The binder covered a largely helical surface of an acyl carrier protein from Streptomycetaceae, where exposed valines and leucines lay among glutamates. It was a nanobody of 122 residues, numbered here sequentially along the chain. All structures and binding effects are model predictions, and experiments might show otherwise.

Target sequence: MDTGTHASTGTDTGTRSAPRTSADPQSGTGPGEAGRAERRTRIRDVAAAVFSADPAAVEAATDFEHDLDADSLLAVEFVVELEKALGVPLEVEQIPRLMSGLDRAYDEIARTAGW

Starting nanobody: QVQLQESGGGSVQPGGSLTLSCAASGYTFSDYNMGWFRQAPGKENEGVAAIYARRGRTTYADSVKGRFTISRDNAKDTVYLRMNSLKPEDTAIYYCASGKPGQRLFSNPDYWGQGTQVTVSS

Here is the predicted structure of the unmutated complex.
Amino acid sequence: MDTGTHASTGTDTGTRSAPRTSADPQSGTGPGEAGRAERRTRIRDVAAAVFSADPAAVEAATDFEHDLDADSLLAVEFVVELEKALGVPLEVEQIPRLMSGLDRAYDEIARTAGW
Amino acid sequence: QVQLQESGGGSVQPGGSLTLSCAASGYTFSDYNMGWFRQAPGKENEGVAAIYARRGRTTYADSVKGRFTISRDNAKDTVYLRMNSLKPEDTAIYYCASGKPGQRLFSNPDYWGQGTQVTVSS
């Protein structure tokens, strides 16, 4: 009878889980779902501030010029504020893609920055 | 603290030219985005032109593109608006404006000059 080998080895199954909470720290803006979501949210918040729009309206928009009443002055300001917020050099010829909704803006910035 | 003073306004006939100046003090001028707004009688303020500190990028309202040129002289802490081919609809009080250091200009201007009148009439 092997009492010294009593497997309260629920250890292998029951005691190994260090719980991970949904609040686990994220120490960066790396790639992956959390990093993408954080960067996308940052882009949305820049758009909301520049275009004076609710974040929900930014999320729903597929054309910032028409959906958020953005003109050419605000479009250039959006480029300037994105460069500042993300540290990514952007050019005014990218405006059509940057203004075509959050997912297309993310993709254009990611292509430029090599995310 | 930040002070913006416009000059160069006046009356001119249609097709004429004016150059506005805005002298800035109370901050490190080269760090600030600078712009011009205008307000015609009975109308809301509208943005006219901006020059951004980062990379010197400029932008213009569609109604003035090709006619107006914004520039800055960091040695004189001054921004300029050269206005050519003036039309009666350009008649307005023109304001120099700036954001706080590192802040947005057109979506949130924080500092304004006193304004200078431009009148375009026969």

At the outset, the binder's CDR3 loop lay against target residues V50, L73, E77, E81 and K84. Its CDR2 loop covered V76 and V80 and reached E83 and the L90–V92 loop. Each trial was compared with the best design so far, called the parent sequence.

## Trial 1: G102A/F106I

G102A/F106I was predicted to bind far more loosely than the parent sequence. In CDR3, the backbones of G102 and F106 had hydrogen-bonded to the target's K84 and E77, and the phenyl ring had rested on L73. The variant could not be placed reliably, and neither edit could be blamed individually.

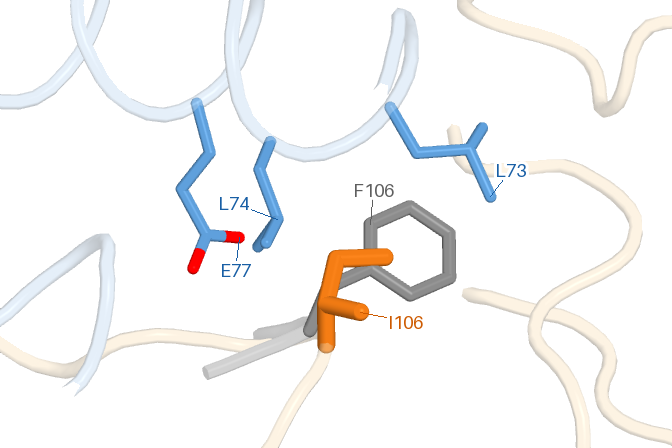
F106I on the parent's pose near L73, L74 and E77, with the old side chain gray, the new one orange and target residues blue. Here and below, any dashes link polar atoms that lie close in one sampled model; only those that persist from model to model count as bonds in the text.

## Trial 2: L105V

Compared with the parent sequence, the binder carrying L105V showed a large loss of predicted affinity. L105 had bonded to the target's E77 through its backbone, and no dependable pose emerged with valine. Valine branches closer to the backbone, which may have disturbed this version of CDR3.

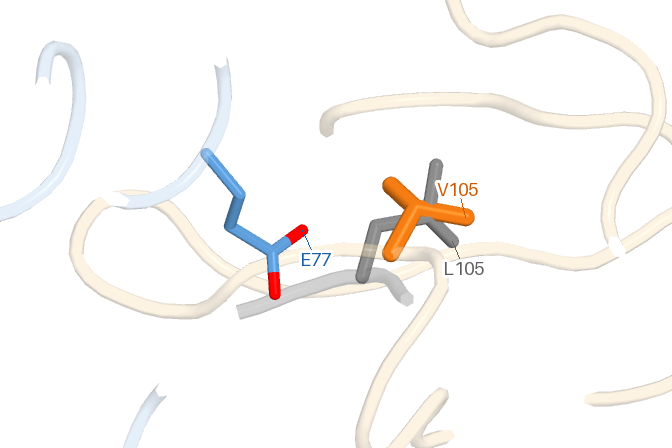
L105V on the parent's pose, beside target E77.

## Trial 3: Y52W

With Y52W in place, the binder was expected to bind much worse. Y52, in CDR2, had hydrogen-bonded to the target's E77 and packed against E77 and V80. The variant's placement was uncertain, perhaps because tryptophan is larger and lacks tyrosine's hydroxyl.

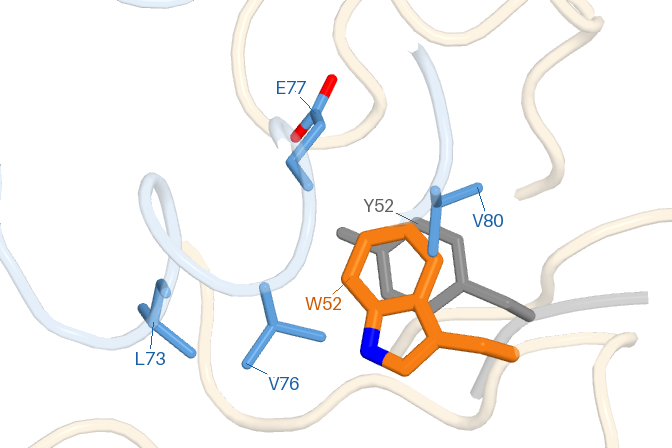
Y52W with target L73, V76, E77 and V80.

## Trial 4: Y52W/R57H/T59I

Y52W/R57H/T59I seemed to diminish predicted affinity sharply. Besides replacing Y52, it removed R57, which had paired with the target's E83, and T59, which had touched L73 and V76. No reliable complex emerged, and Y52W alone could have accounted for that.

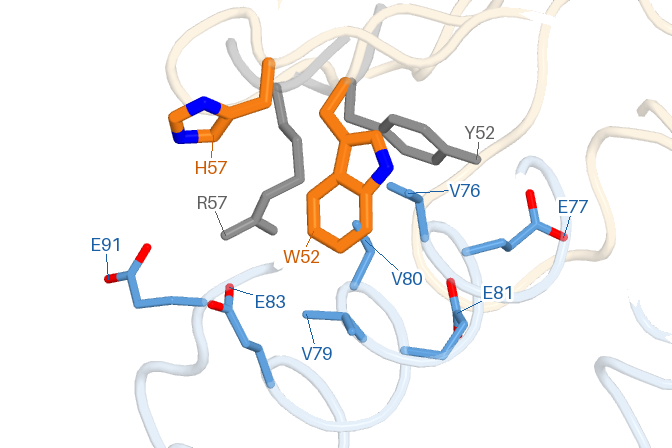
R57H and Y52W on the parent's pose, near target E77, V80, E83 and E91.

## Trial 5: L105D

The L105D change greatly decreased the binder's computed affinity. The backbone bond from position 105 to the target's E77 could no longer be assessed, as the pose was uncertain. Aspartate brought negative charge toward E77 and E81, so repulsion was a plausible cause.

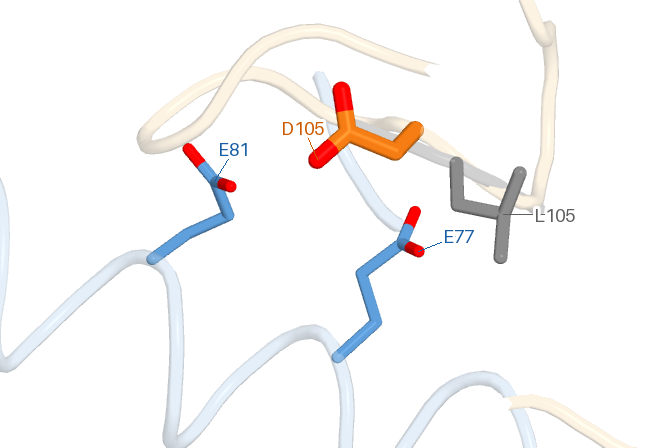
L105D on the parent's pose, near target E77 and E81.

## Trial 6: Y52R/L105I

The predicted outcome of Y52R/L105I was a large loss of binding. Both original residues had hydrogen-bonded to the target's E77, and the variant found no convincing pose. Arginine might seem suited to a glutamate, but it gave up the ring that lay on V80. Either edit could have been responsible.

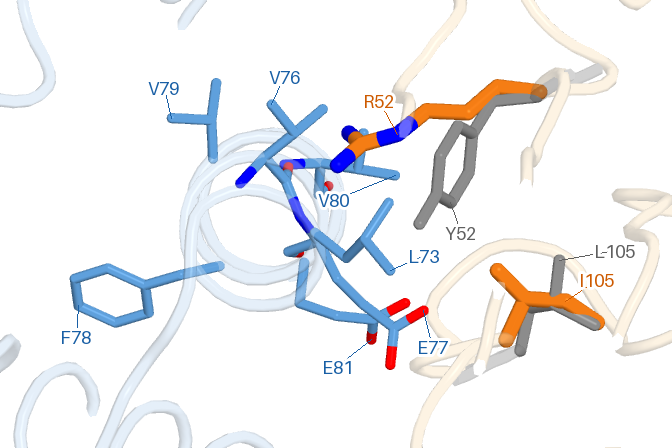
Y52R and L105I on the parent's pose, around target E77 and V80.

## Trial 7: R57G

R57G was predicted to bind far less tightly than the parent sequence. R57 had formed a salt bridge with the target's E83, bonded to the L90 backbone and packed against V76 and V92. Glycine offered no side chain for this work and may also have loosened CDR2. No trustworthy pose remained.

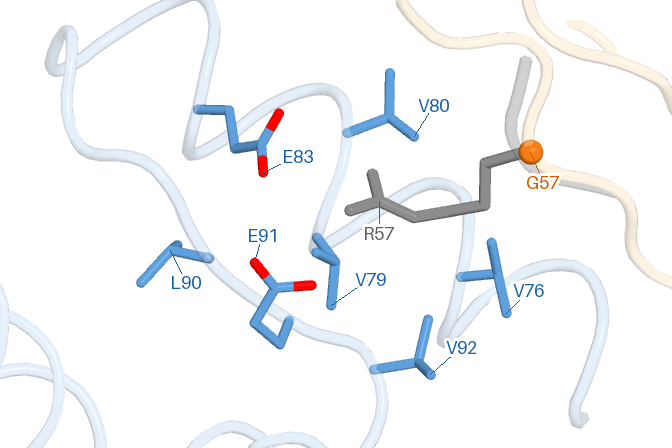
R57G on the parent's pose, near target V76, E83, L90 and V92.

## Trial 8: G102A/Q103G

Relative to the parent sequence, the binder carrying G102A/Q103G showed a gain in predicted affinity, and both edits were carried forward. A102 only grazed the target's K84, but the backbones of G103 and P101 now bonded to it, whereas Q103 had scarcely reached it. The binder's R54 lost its salt bridge to E83, and R104 its packing on E77. Glycine at 103 may have let the loop turn more comfortably around K84.

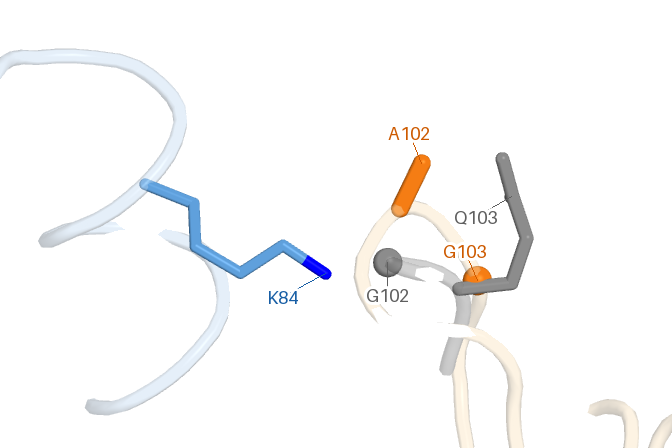
Q103G and G102A beside target K84.

## Trial 9: P101R/R104Y

With P101R/R104Y in place, modelled binding was much worse. P101 had bonded to the target's K84, while R104 had lain across A49, V50 and E81. The variant could not be positioned with confidence. Losing proline's rigidity or arginine's charge near E81 could each have contributed.

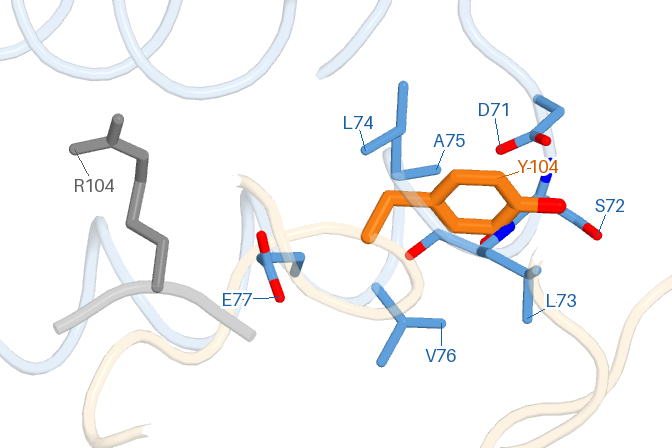
R104Y on the parent's pose, with target residues D71 to E77.

## Trial 10: F106I

F106I appeared to enhance predicted affinity greatly and joined the parent sequence. Phenylalanine had packed on the target's L73, whereas isoleucine reached L73, L74 and E77 and kept the backbone bond to E77. The branched aliphatic chain probably fitted the leucines better, although the binder's R57 came away from V76. This design differed from that of trial 1 only by Q103G, so that glycine mattered greatly in this setting.

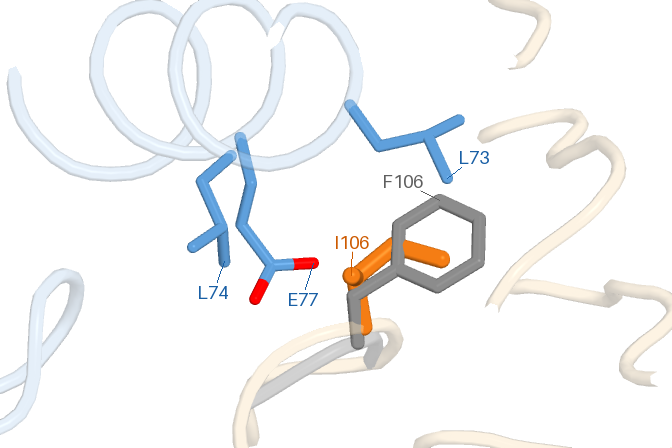
F106I against target L73, L74 and E77.

## Trial 11: R57H

The R57H change left computed affinity about the same and was not retained. Histidine gave up the salt bridge to the target's E83 and the bond to L90, but packed on V92, while the binder's Y52 gained contact with V76. Packing apparently compensated for the lost polar contacts, which glycine could not have done.

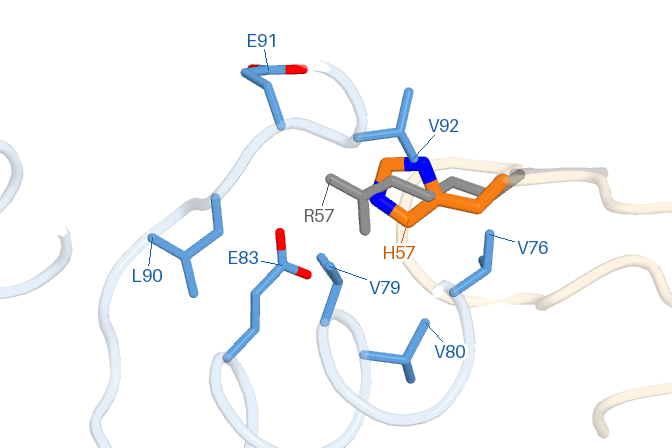
R57H near target V76, E83, L90 and V92.

## Trial 12: R104F/L105D

The expected outcome of R104F/L105D was a steep loss of binding. R104 had covered the target's A49, V50 and E81, and L105 had bonded to E77. No reliable pose was found. The pair removed a positive charge and added a negative one beside glutamates, though L105D had already fared badly alone.

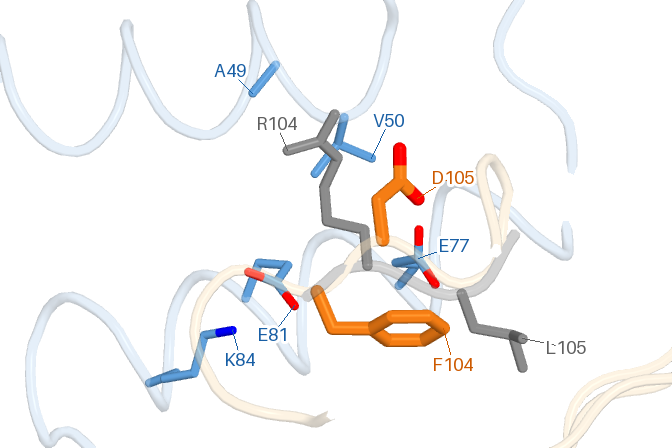
R104F and L105D on the parent's pose, near target A49, V50, E77 and E81.

## Trial 13: R54V/A102G/L105V

R54V/A102G/L105V was predicted to bind more tightly and became the parent sequence. Neither residue at 54 held a steady contact, and positions 102 and 105 kept their backbone bonds to the target's K84 and E77. The binder's R104 left V50, gaining a hydrogen bond to the A49 backbone and packing on E77. No single edit could be credited, but the valine that was costly in trial 2 was accommodated here, suggesting that its effect depended on its neighbors.

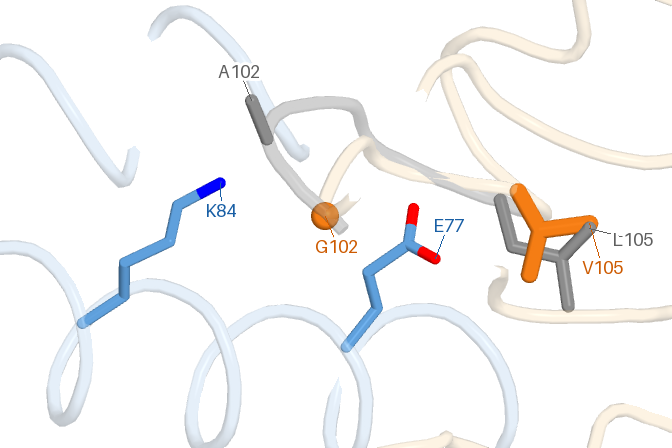
A102G and L105V with target E77 and K84.

## Trial 14: G103D/R104W/S107Y

Against the parent sequence, the binder carrying G103D/R104W/S107Y showed a large drop in predicted affinity. G103 had made no steady contact, R104 had bonded to the target's A49, and S107 had touched V50 and bonded to E77 through both backbone and side chain. The new pose was uncertain. Crowding by the rings, added negative charge and lost flexibility were all possible causes.

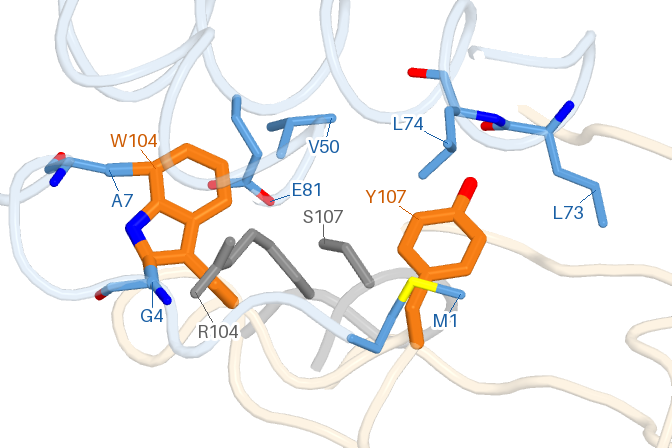
R104W and S107Y with target V50, L73, L74 and E81.

## Trial 15: R104S

With R104S in place, the binder was predicted to bind far worse. Serine hydrogen-bonded to the target's E77 but did not reproduce arginine's contacts with A49 and E81. The binder also lost the bonds from G102 to K84 and K65 to S72, and the packing of S107 on V50. New contacts, from V54 to E83 and from R57 to V80 and E91, did not compensate. The long arginine probably helped seat the whole binder.

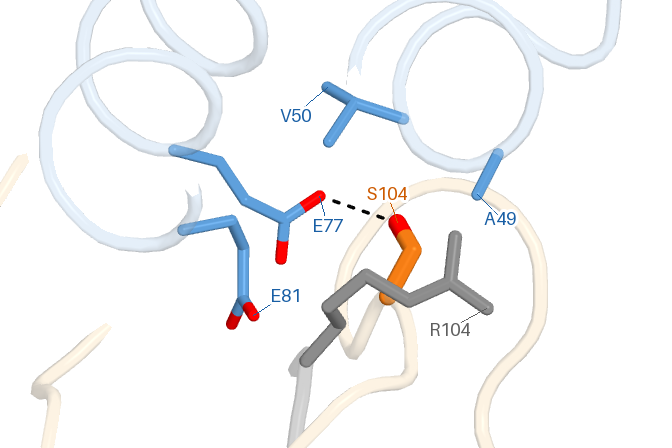
R104S near target A49, V50, E77 and E81.

## Trial 16: V105Y

V105Y seemed to weaken predicted binding severely. V105 had met the target's E77 through its backbone, and the tyrosine variant had no dependable pose. The contacts did not explain this, though a bulky ring may have distorted CDR3.

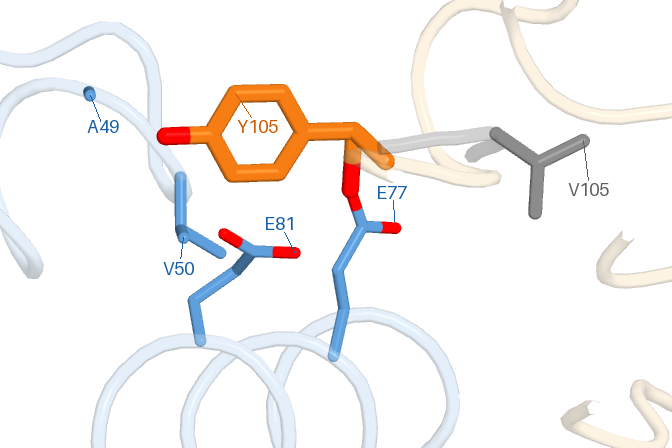
V105Y on the parent's pose, near target A49, V50, E77 and E81.

## What the target favored

The best design came from trial 13 and carried R54V/Q103G/L105V/F106I. It had a confidently modelled interface and was predicted to bind far better than the starting nanobody.

Final sequence: QVQLQESGGGSVQPGGSLTLSCAASGYTFSDYNMGWFRQAPGKENEGVAAIYAVRGRTTYADSVKGRFTISRDNAKDTVYLRMNSLKPEDTAIYYCASGKPGGRVISNPDYWGQGTQVTVSS

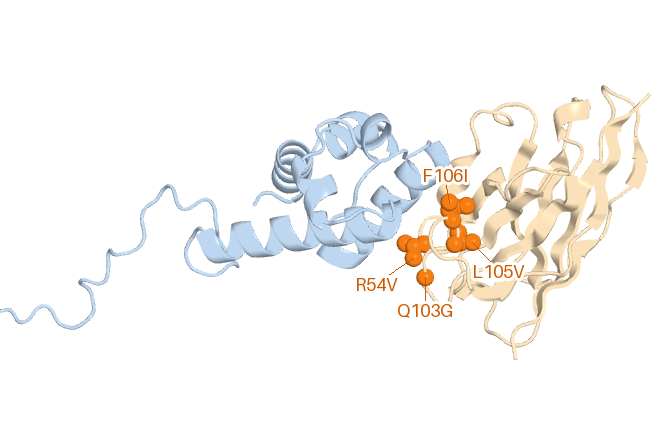
The final complex, with the target pale blue, the binder pale orange and side chains changed from the start as orange spheres.

The predictions favored a binder built around the target's E77, held by the side chains of Y52 and S107 and the backbone of residues 105–107. In CDR3, they favored glycine at 103 for the turn beside K84, a long, positive arginine at 104 across A49 and E81, and an aliphatic residue at 105. Isoleucine at 106 suited the target's L73 and L74.

In CDR2, R55 and R57 met the target's E83 and L90, with R55 also reaching E91, although histidine served about equally at 57. The binder's T59 and framework residues D62 and K65 bonded to the target's S72.

The predictions argued against tryptophan at 52, glycine at 57, serine at 104, and aspartate or tyrosine at 105. Aromatic residues at 104 also fared badly, but were only tried alongside other edits. CDR3 substitutions were best judged in context, since the same edit could accompany a predicted loss in one loop and a gain in another.